Mutations in a minibinder against a Paracoccaceae thermonuclease family protein

The target is a thermonuclease family protein from Paracoccaceae, possibly a single domain of it.

Target sequence: MRRVWQSRALASLLGVYLVAGCVPSTDGITASPSPAEGNGCRVTYIADGDTVHMACSGAGEVKARLLGYDTPEVHSPGCGAELAAGRQATAILRQIIQSGPITDARFQGLDRYGRSLVRLEVGGRDVARQMISTGYAVPYSGGASPIWCRML

Starting binder: EILTKEEAKKKLKEYLEKYKEKFKKEGIEVILNEDDNNMLILKQKIGNKTVVIAYQAYALDEEKDEYKIITYMMVNGKAQPISSPFEI

Predicted starting complex, target first:
Amino acid sequence: MRRVWQSRALASLLGVYLVAGCVPSTDGITASPSPAEGNGCRVTYIADGDTVHMACSGAGEVKARLLGYDTPEVHSPGCGAELAAGRQATAILRQIIQSGPITDARFQGLDRYGRSLVRLEVGGRDVARQMISTGYAVPYSGGASPIWCRML
Amino acid sequence: EILTKEEAKKKLKEYLEKYKEKFKKEGIEVILNEDDNNMLILKQKIGNKTVVIAYQAYALDEEKDEYKIITYMMVNGKAQPISSPFEI
């Protein structure tokens, strides 16, 4: 229903905020500083909020783009706000990865940069959903990334 | 609704044209990126909060030219859960 609300809600974006009302909860609790292991894989390095290095049984270390979400850039940010938000997303991903074992790692090919495309679960929970629920990531399926500096 | 990329771009443009005078009168900053991202971003500072509504042509399958328009809502740089009255 796209509907009568579009005209009225466009009079003030604050009205949308009040209606949408839910604040994502954070799990906030650090279990261990070591990268998580499980399912024949371990995370060996966390590069930013959506990119890690992984080593899985029978394979060497690969750079993995975590599927399902996008985070602000930390290595080539377009602005200071992007860098700051990207550092937060990176810290959140570290907390999630360290919160329990890797319970699923689905490899879905390579991207155009040669990174492994991986859908990851930690502690039985999808990492993309966890990241999105924190507010430091948005849904992403490929193609061009959101313009973080204009959204932040 | 599944759209082609061009249909999604057209829908964003039509939405902007329909409401652009209201956005201007309300002091809403409007950014339309037609190149890579195909995003429409509406931004407003309200008190101590920056509120953003963004629409993006989201790729379901780039090879089949299948897209949908998704909505992000951001408050002070944090994405919010969406039960969205702003779907287009």

All structures and effects described here are computed, and none has been measured by experiment.

1. Ala59 to Leu alters a residue on the binder's third strand whose backbone hydrogen-bonds to target Ser141. The predicted consequence is strengthened binding. Leucine keeps the bond and also rests against target Gly143, probably covering surface that a methyl group cannot reach. This mutant becomes the incumbent.

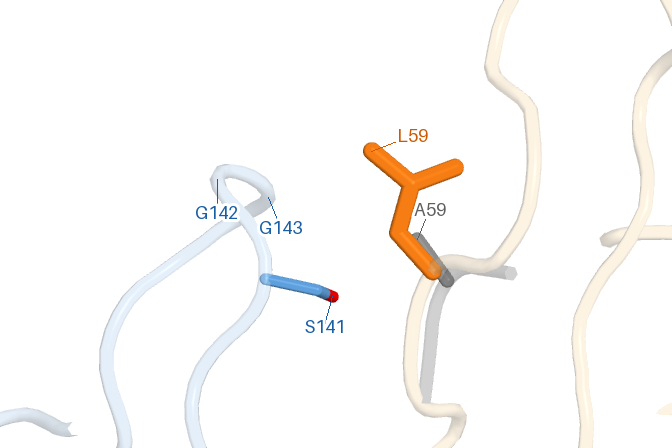
Ala59 to Leu beside target Ser141 to Gly143, with the old side chain gray, the new one orange and target residues blue. These views use one predicted model apiece and draw its polar contacts as dashes; a bond that most other predictions lack is treated as absent in the text.

2. Glu29 to Gln, on the first strand, is paired with Gln80 to Leu, in a loop. Glu29 grazes target Arg150, and Gln80 has no stable partner. The prediction is that binding is essentially unchanged. Gln29 loses touch and Leu80 only brushes target Ala20, so both positions seem peripheral. Neither mutation is kept.

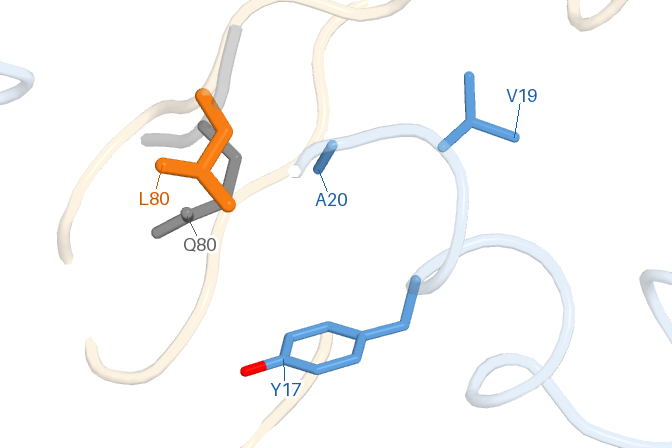
Gln80 to Leu near target Tyr17, Val19 and Ala20.

3. Tyr58 to Phe changes a third-strand ring lying against target Pro139, Tyr140 and Ser141, while Pro85 to Val changes an unengaged loop residue. The target is expected to be bound about as well as by the incumbent, which stays. Phe58 retains Tyr140 and Ser141, and Val85 meets target Val4. The hydroxyl at 58 appears dispensable here.

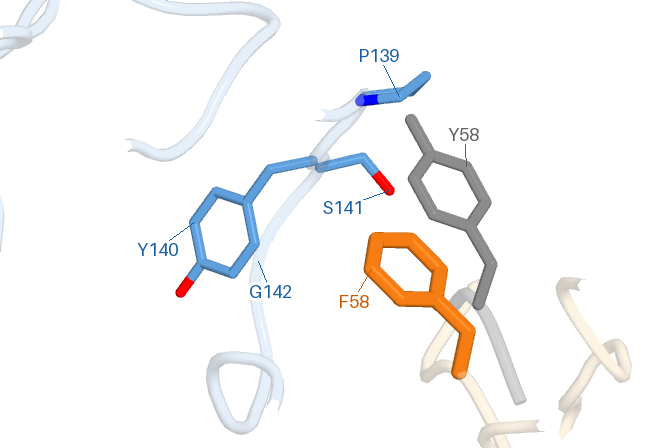
Tyr58 to Phe beside target Pro139 to Gly142.

4. Met39 to Leu comes with Phe86 to Trp. Second-strand Met39 contacts target Pro146, Ile147 and Met151, and loop residue Phe86 contacts target Trp5 and Val16. Against the incumbent, this mutant is predicted to be the weaker binder and is dropped. The binder shifts, Leu39 only skims Pro146 and Ile147, and Trp86 finds no lasting partner. Branched leucine may lack methionine's reach, or the larger ring may fit poorly.

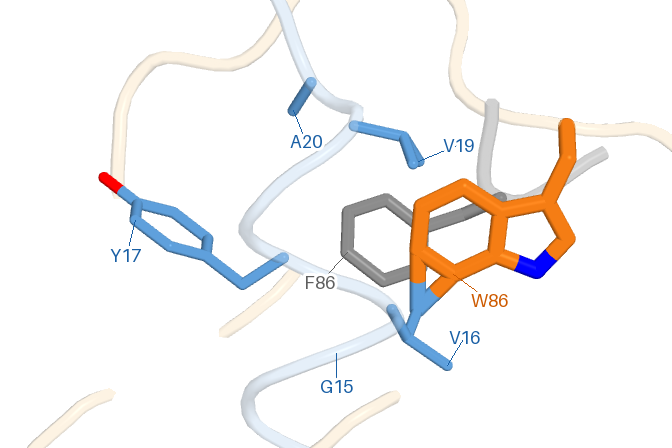
Phe86 to Trp near target Val16, Tyr17 and their neighbours.

5. Ile31 to Asp replaces a first-strand residue resting on target Arg150, and Phe86 to Tyr adds a hydroxyl to the ring against target Trp5 and Val16. Together they increase the computed affinity, and both are carried forward. Asp31 forms a salt bridge with Arg150. Tyr86 keeps its packing, adds target Tyr17 and hydrogen-bonds to the backbone of Val16 and Tyr17. Each supplies a polar partner, so either could explain the gain.

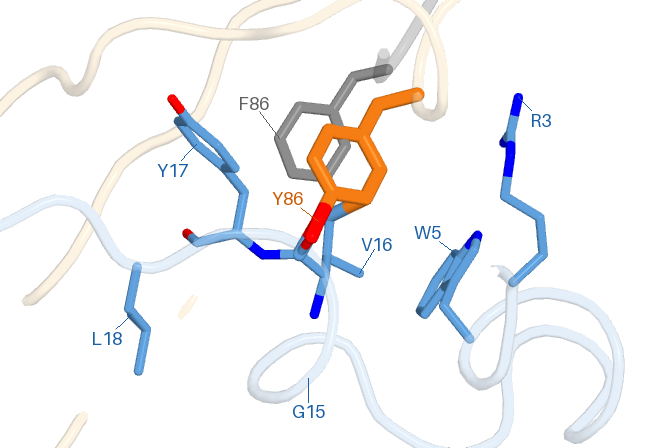
Phe86 to Tyr among target Trp5, Val16 and Tyr17.

6. Ile41 to Tyr and Met73 to Trp enlarge residues on the second and fourth strands that touch target Arg150 and Tyr17, respectively. They make the binder bind worse in the model and are discarded. Tyr41 gains target Met151 and a hydrogen bond to the backbone of target Ile147, but binder Asn33, Asn37 and Met39 all lose their packing on Ile147. Trp73 makes no stable contact. The tyrosine may crowd out its neighbours.

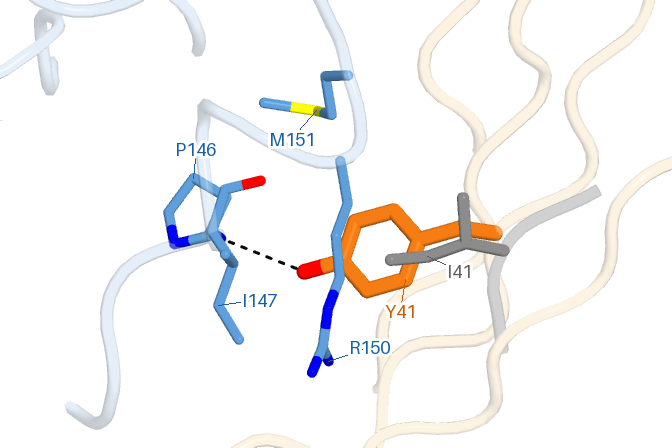
Ile41 to Tyr beside target Pro146, Ile147, Arg150 and Met151.

7. Asp31 to Glu lengthens the acid paired with target Arg150, and Tyr86 to Asp replaces the ring against target Trp5, Val16 and Tyr17. The predicted consequence is weakened binding, so the incumbent stands. Glu31 preserves the salt bridge, whereas Asp86 disengages and the binder shifts. Position 86 is the likelier cause, since a short acid is ill suited to a hydrophobic patch.

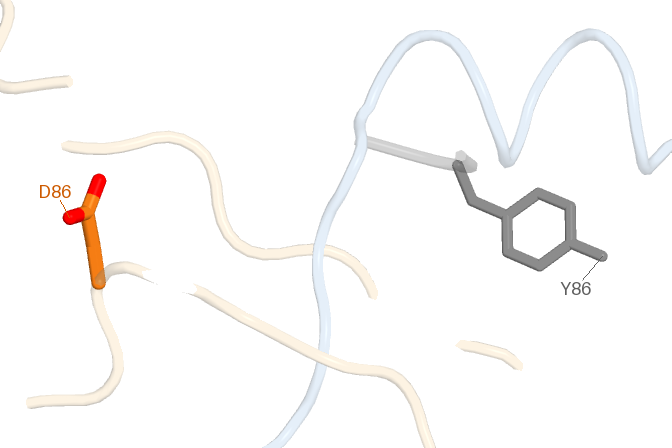
Tyr86 to Asp, with the old binder overlaid on the new pose.

8. Gln56 to Tyr is combined with Lys78 to Arg. Gln56, on the third strand, hydrogen-bonds to the backbone of target Ala144 and Ser145, and loop residue Lys78 lies against target Tyr136. The prediction is enhanced binding, making this the new incumbent. In an adjusted pose, Tyr56 keeps the Ala144 bond and packs against target Pro146, while Arg78 adds a bond to the backbone of target Thr134. Binder Tyr72 also gains a bond to the backbone of target Pro139. Aromatic rings pair well with proline, which may contribute.

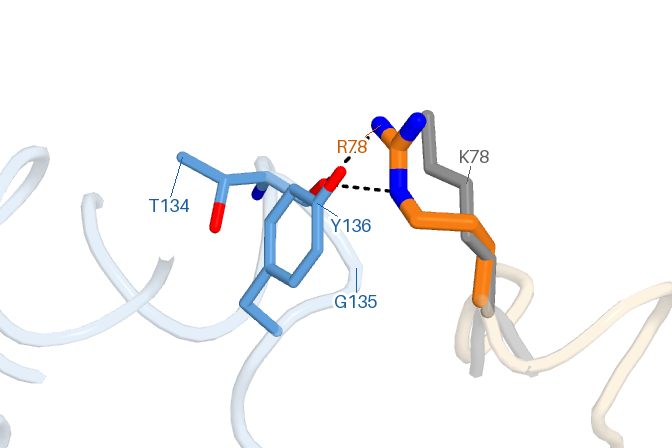
Lys78 to Arg beside target Thr134, Gly135 and Tyr136.

9. Asn37 to Gln accompanies Tyr56 to Glu. Loop residue Asn37 touches target Ala144 and Ile147 and bonds to the Ser145 backbone, while Tyr56 engages target Ala144 and Pro146. The target is expected to be bound far worse than by the incumbent, and the pair is rejected. Neither new residue holds a contact. Glutamine may be too long, and glutamate offers neither a ring nor a donor for a backbone carbonyl.

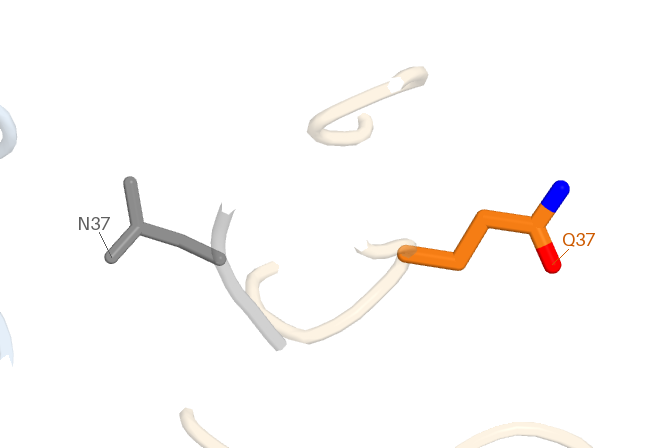
Asn37 to Gln, with the old binder overlaid on the new pose.

10. Met74 to Trp alters a fourth-strand contact with target Trp148, and Ala79 to Pro alters a loop residue bonded backbone to backbone with target Gly135. This mutant is predicted to be much the weaker binder and is set aside. Trp74 touches more of the target, adding Val138, Met151 and Leu152, but the pose moves and the Gly135 bond disappears. Proline has no amide hydrogen to donate, and tryptophan's bulk may also displace the binder.

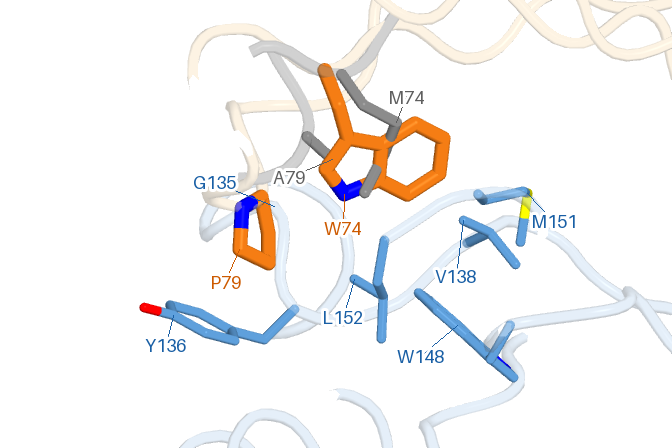
Met74 to Trp and Ala79 to Pro near target Gly135, Tyr136, Trp148 and Met151.

11. Asp36 to Asn neutralizes a loop residue that grazes target Ala144, and Arg78 to Lys reverts the residue touching target Thr134 and Tyr136. Computed affinity is about the same, and the incumbent remains. Asn36 stays marginal, and Lys78 keeps only Tyr136. The Thr134 bond may matter little, although new bonds from binder Asn38 to target Ala144 and Ser145 in the shifted pose could mask its loss.

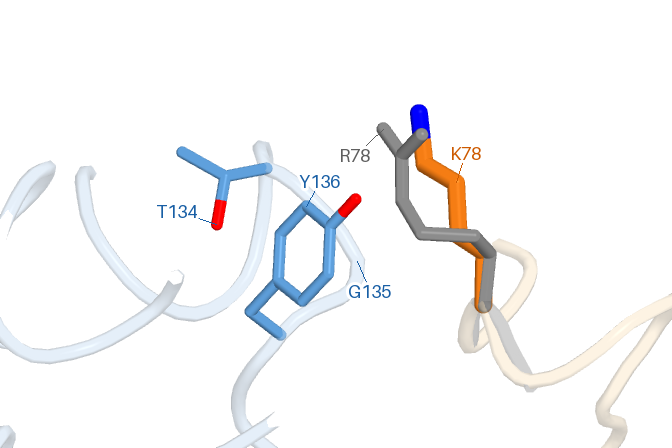
Arg78 to Lys beside target Thr134, Gly135 and Tyr136.

12. Ile41 to Val shortens the residue against target Arg150, and Ala54 to Asn changes a third-strand residue against target Met151. They make the binder bind far worse in the model and are not adopted. Val41 scarcely reaches Arg150, Asn54 still meets Met151, and the shifted binder loses packing on target Ile147. A polar amide may be costly against methionine, though the shorter valine could share the blame.

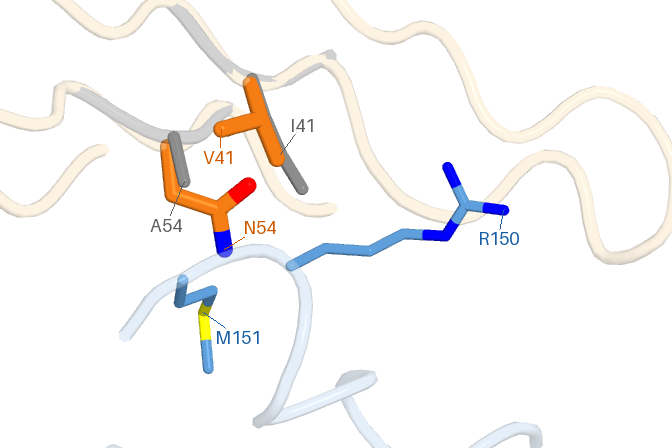
Ile41 to Val and Ala54 to Asn beside target Arg150 and Met151.

13. Asp36 to Asn now appears alone, at the fringe of target Ala144. The predicted consequence is preserved binding, and the incumbent is retained. The pose moves but the contact stays faint, suggesting that charge here is unimportant.

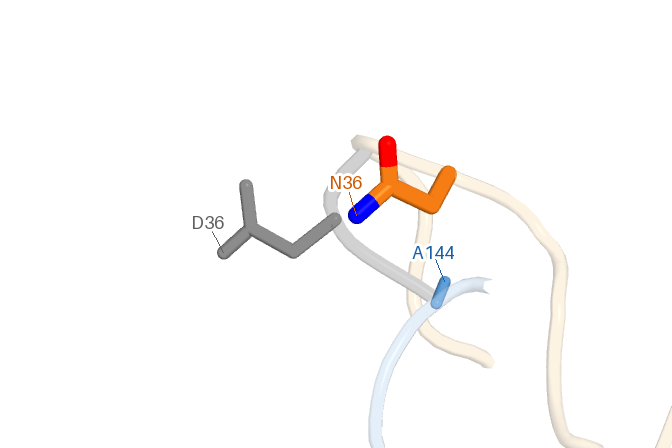
Asp36 to Asn near target Ala144.

14. Lys43 to Ala is joined by Arg78 to Met. Second-strand Lys43 hydrogen-bonds to the backbone of target Arg150 and Leu152, and Arg78 engages target Thr134 and Tyr136. The prediction is sharply reduced binding, so neither is kept. The binder docks differently, with Ala43 free and Met78 against target Gly143. Losing polar anchors at both sites together may free the binder to move.

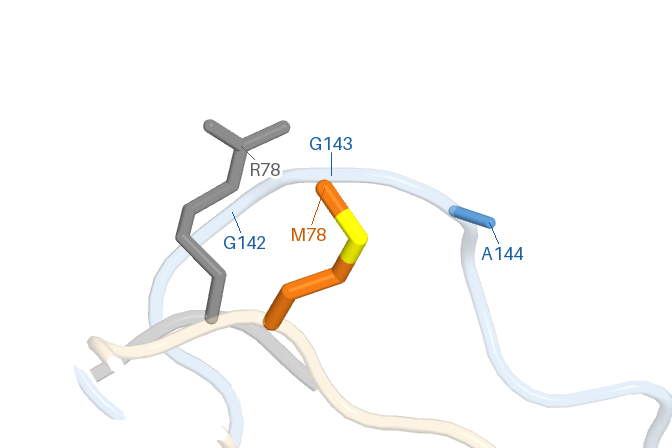
Arg78 to Met near target Gly142, Gly143 and Ala144.

15. Arg78 to Leu, alone, replaces the side chain on target Thr134 and Tyr136. The target is expected to be bound about as well as by the incumbent, which continues. Leucine gives up the hydrogen bond but still lies against Tyr136. Neither that bond nor the charge seems necessary, which points to Tyr56 as the likelier source of the gain in mutant 8.

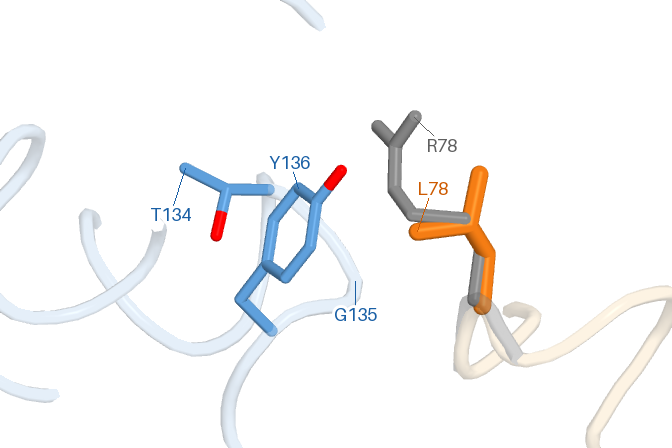
Arg78 to Leu beside target Thr134, Gly135 and Tyr136.

16. Tyr72 to Asn replaces a fourth-strand ring that contacts target Val138, Pro139, Pro146 and Met151 and bonds to the Pro139 backbone. This mutant is predicted to be by far the weaker binder and is dropped. Asn72 retains only Val138, and the interface rearranges. A small amide evidently cannot fill this hydrophobic site.

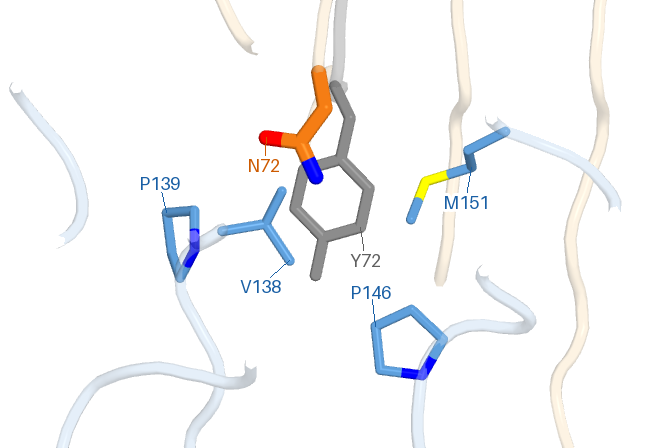
Tyr72 to Asn among target Val138, Pro139, Pro146 and Met151.

17. Tyr58 to Pro removes the ring along target Pro139 to Ser141, and Tyr72 to Phe removes the hydroxyl near target Pro139. The pair greatly decreases computed affinity and is rejected. The model cannot place the binder reliably, so no new contacts can be described. Proline may distort the third strand, but a role for the missing hydroxyl cannot be excluded.

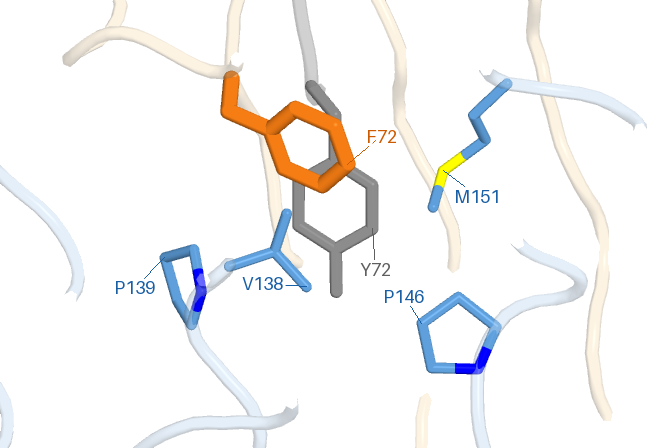
Tyr72 to Phe with target Val138, Pro139, Pro146 and Met151.

18. Asp31 to Leu replaces the salt-bridge partner of target Arg150, and Lys43 to Ser shortens the residue bonded to the backbone of target Arg150 and Leu152. In the model the binder binds much as before, and the incumbent stays. Leu31 still packs against Arg150, while Ser43 disengages. Both polar links therefore seem expendable, which leaves the large loss in mutant 14 incompletely explained.

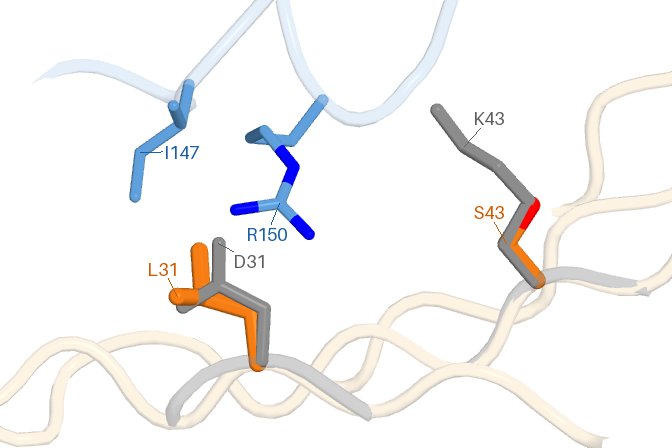
Lys43 to Ser and Asp31 to Leu near target Ile147 and Arg150.

19. Met74 to Leu changes the residue against target Trp148. The predicted consequence is preserved binding, and the mutation is not taken up. Leu74 contacts target Met151 instead, apparently trading one hydrophobic contact for a comparable one.

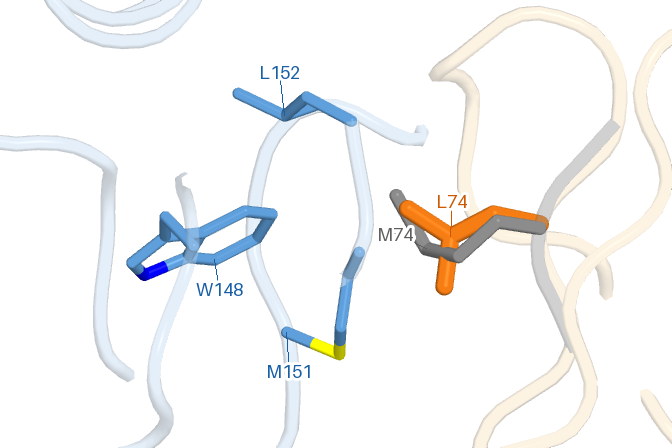
Met74 to Leu near target Trp148, Met151 and Leu152.

The best design is mutant 8, which carries Ile31 to Asp, Gln56 to Tyr, Ala59 to Leu, Lys78 to Arg and Phe86 to Tyr. It is predicted to bind far better than the starting design.

Final binder: EILTKEEAKKKLKEYLEKYKEKFKKEGIEVDLNEDDNNMLILKQKIGNKTVVIAYYAYLLDEEKDEYKIITYMMVNGRAQPISSPYEI

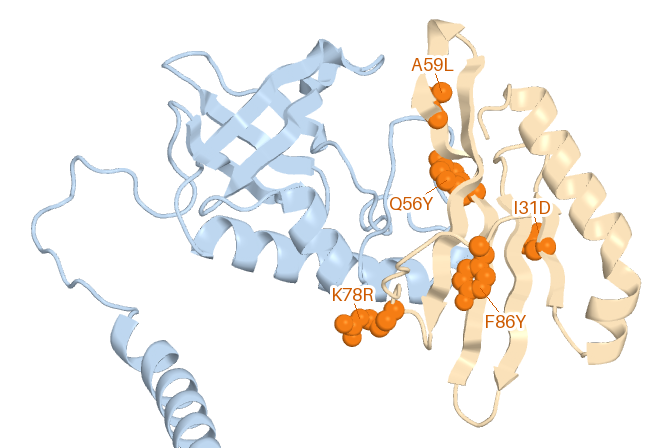
The final complex, with the target pale blue, the binder pale orange and the mutated side chains as orange spheres.

The predictions favor a binder that covers the target from Thr134 to Leu152, combining hydrophobic packing with hydrogen bonds to exposed backbone. The clearest requirements are Tyr72, in the site formed by target Val138, Pro139, Pro146 and Met151, and leucine over alanine at 59, beside target Gly143. Mutants with paired changes also support Tyr56 against target Pro146, an aromatic ring at 58, Asn37 and Met39 around target Ile147, Ile41 against target Arg150, and alanine at 54 and 79. Tyrosine may help at 86, although its contacts are not among the confident ones in the final model.

Binder positions 31, 36, 74 and 78 tolerate some substitution, and no salt bridge appears essential. The predictions argue against replacing interface rings with small or acidic residues, and more tentatively against proline at 58 or 79, a polar group at 54, and extra bulk at 41 or 74, where more contacts do not bring better computed binding.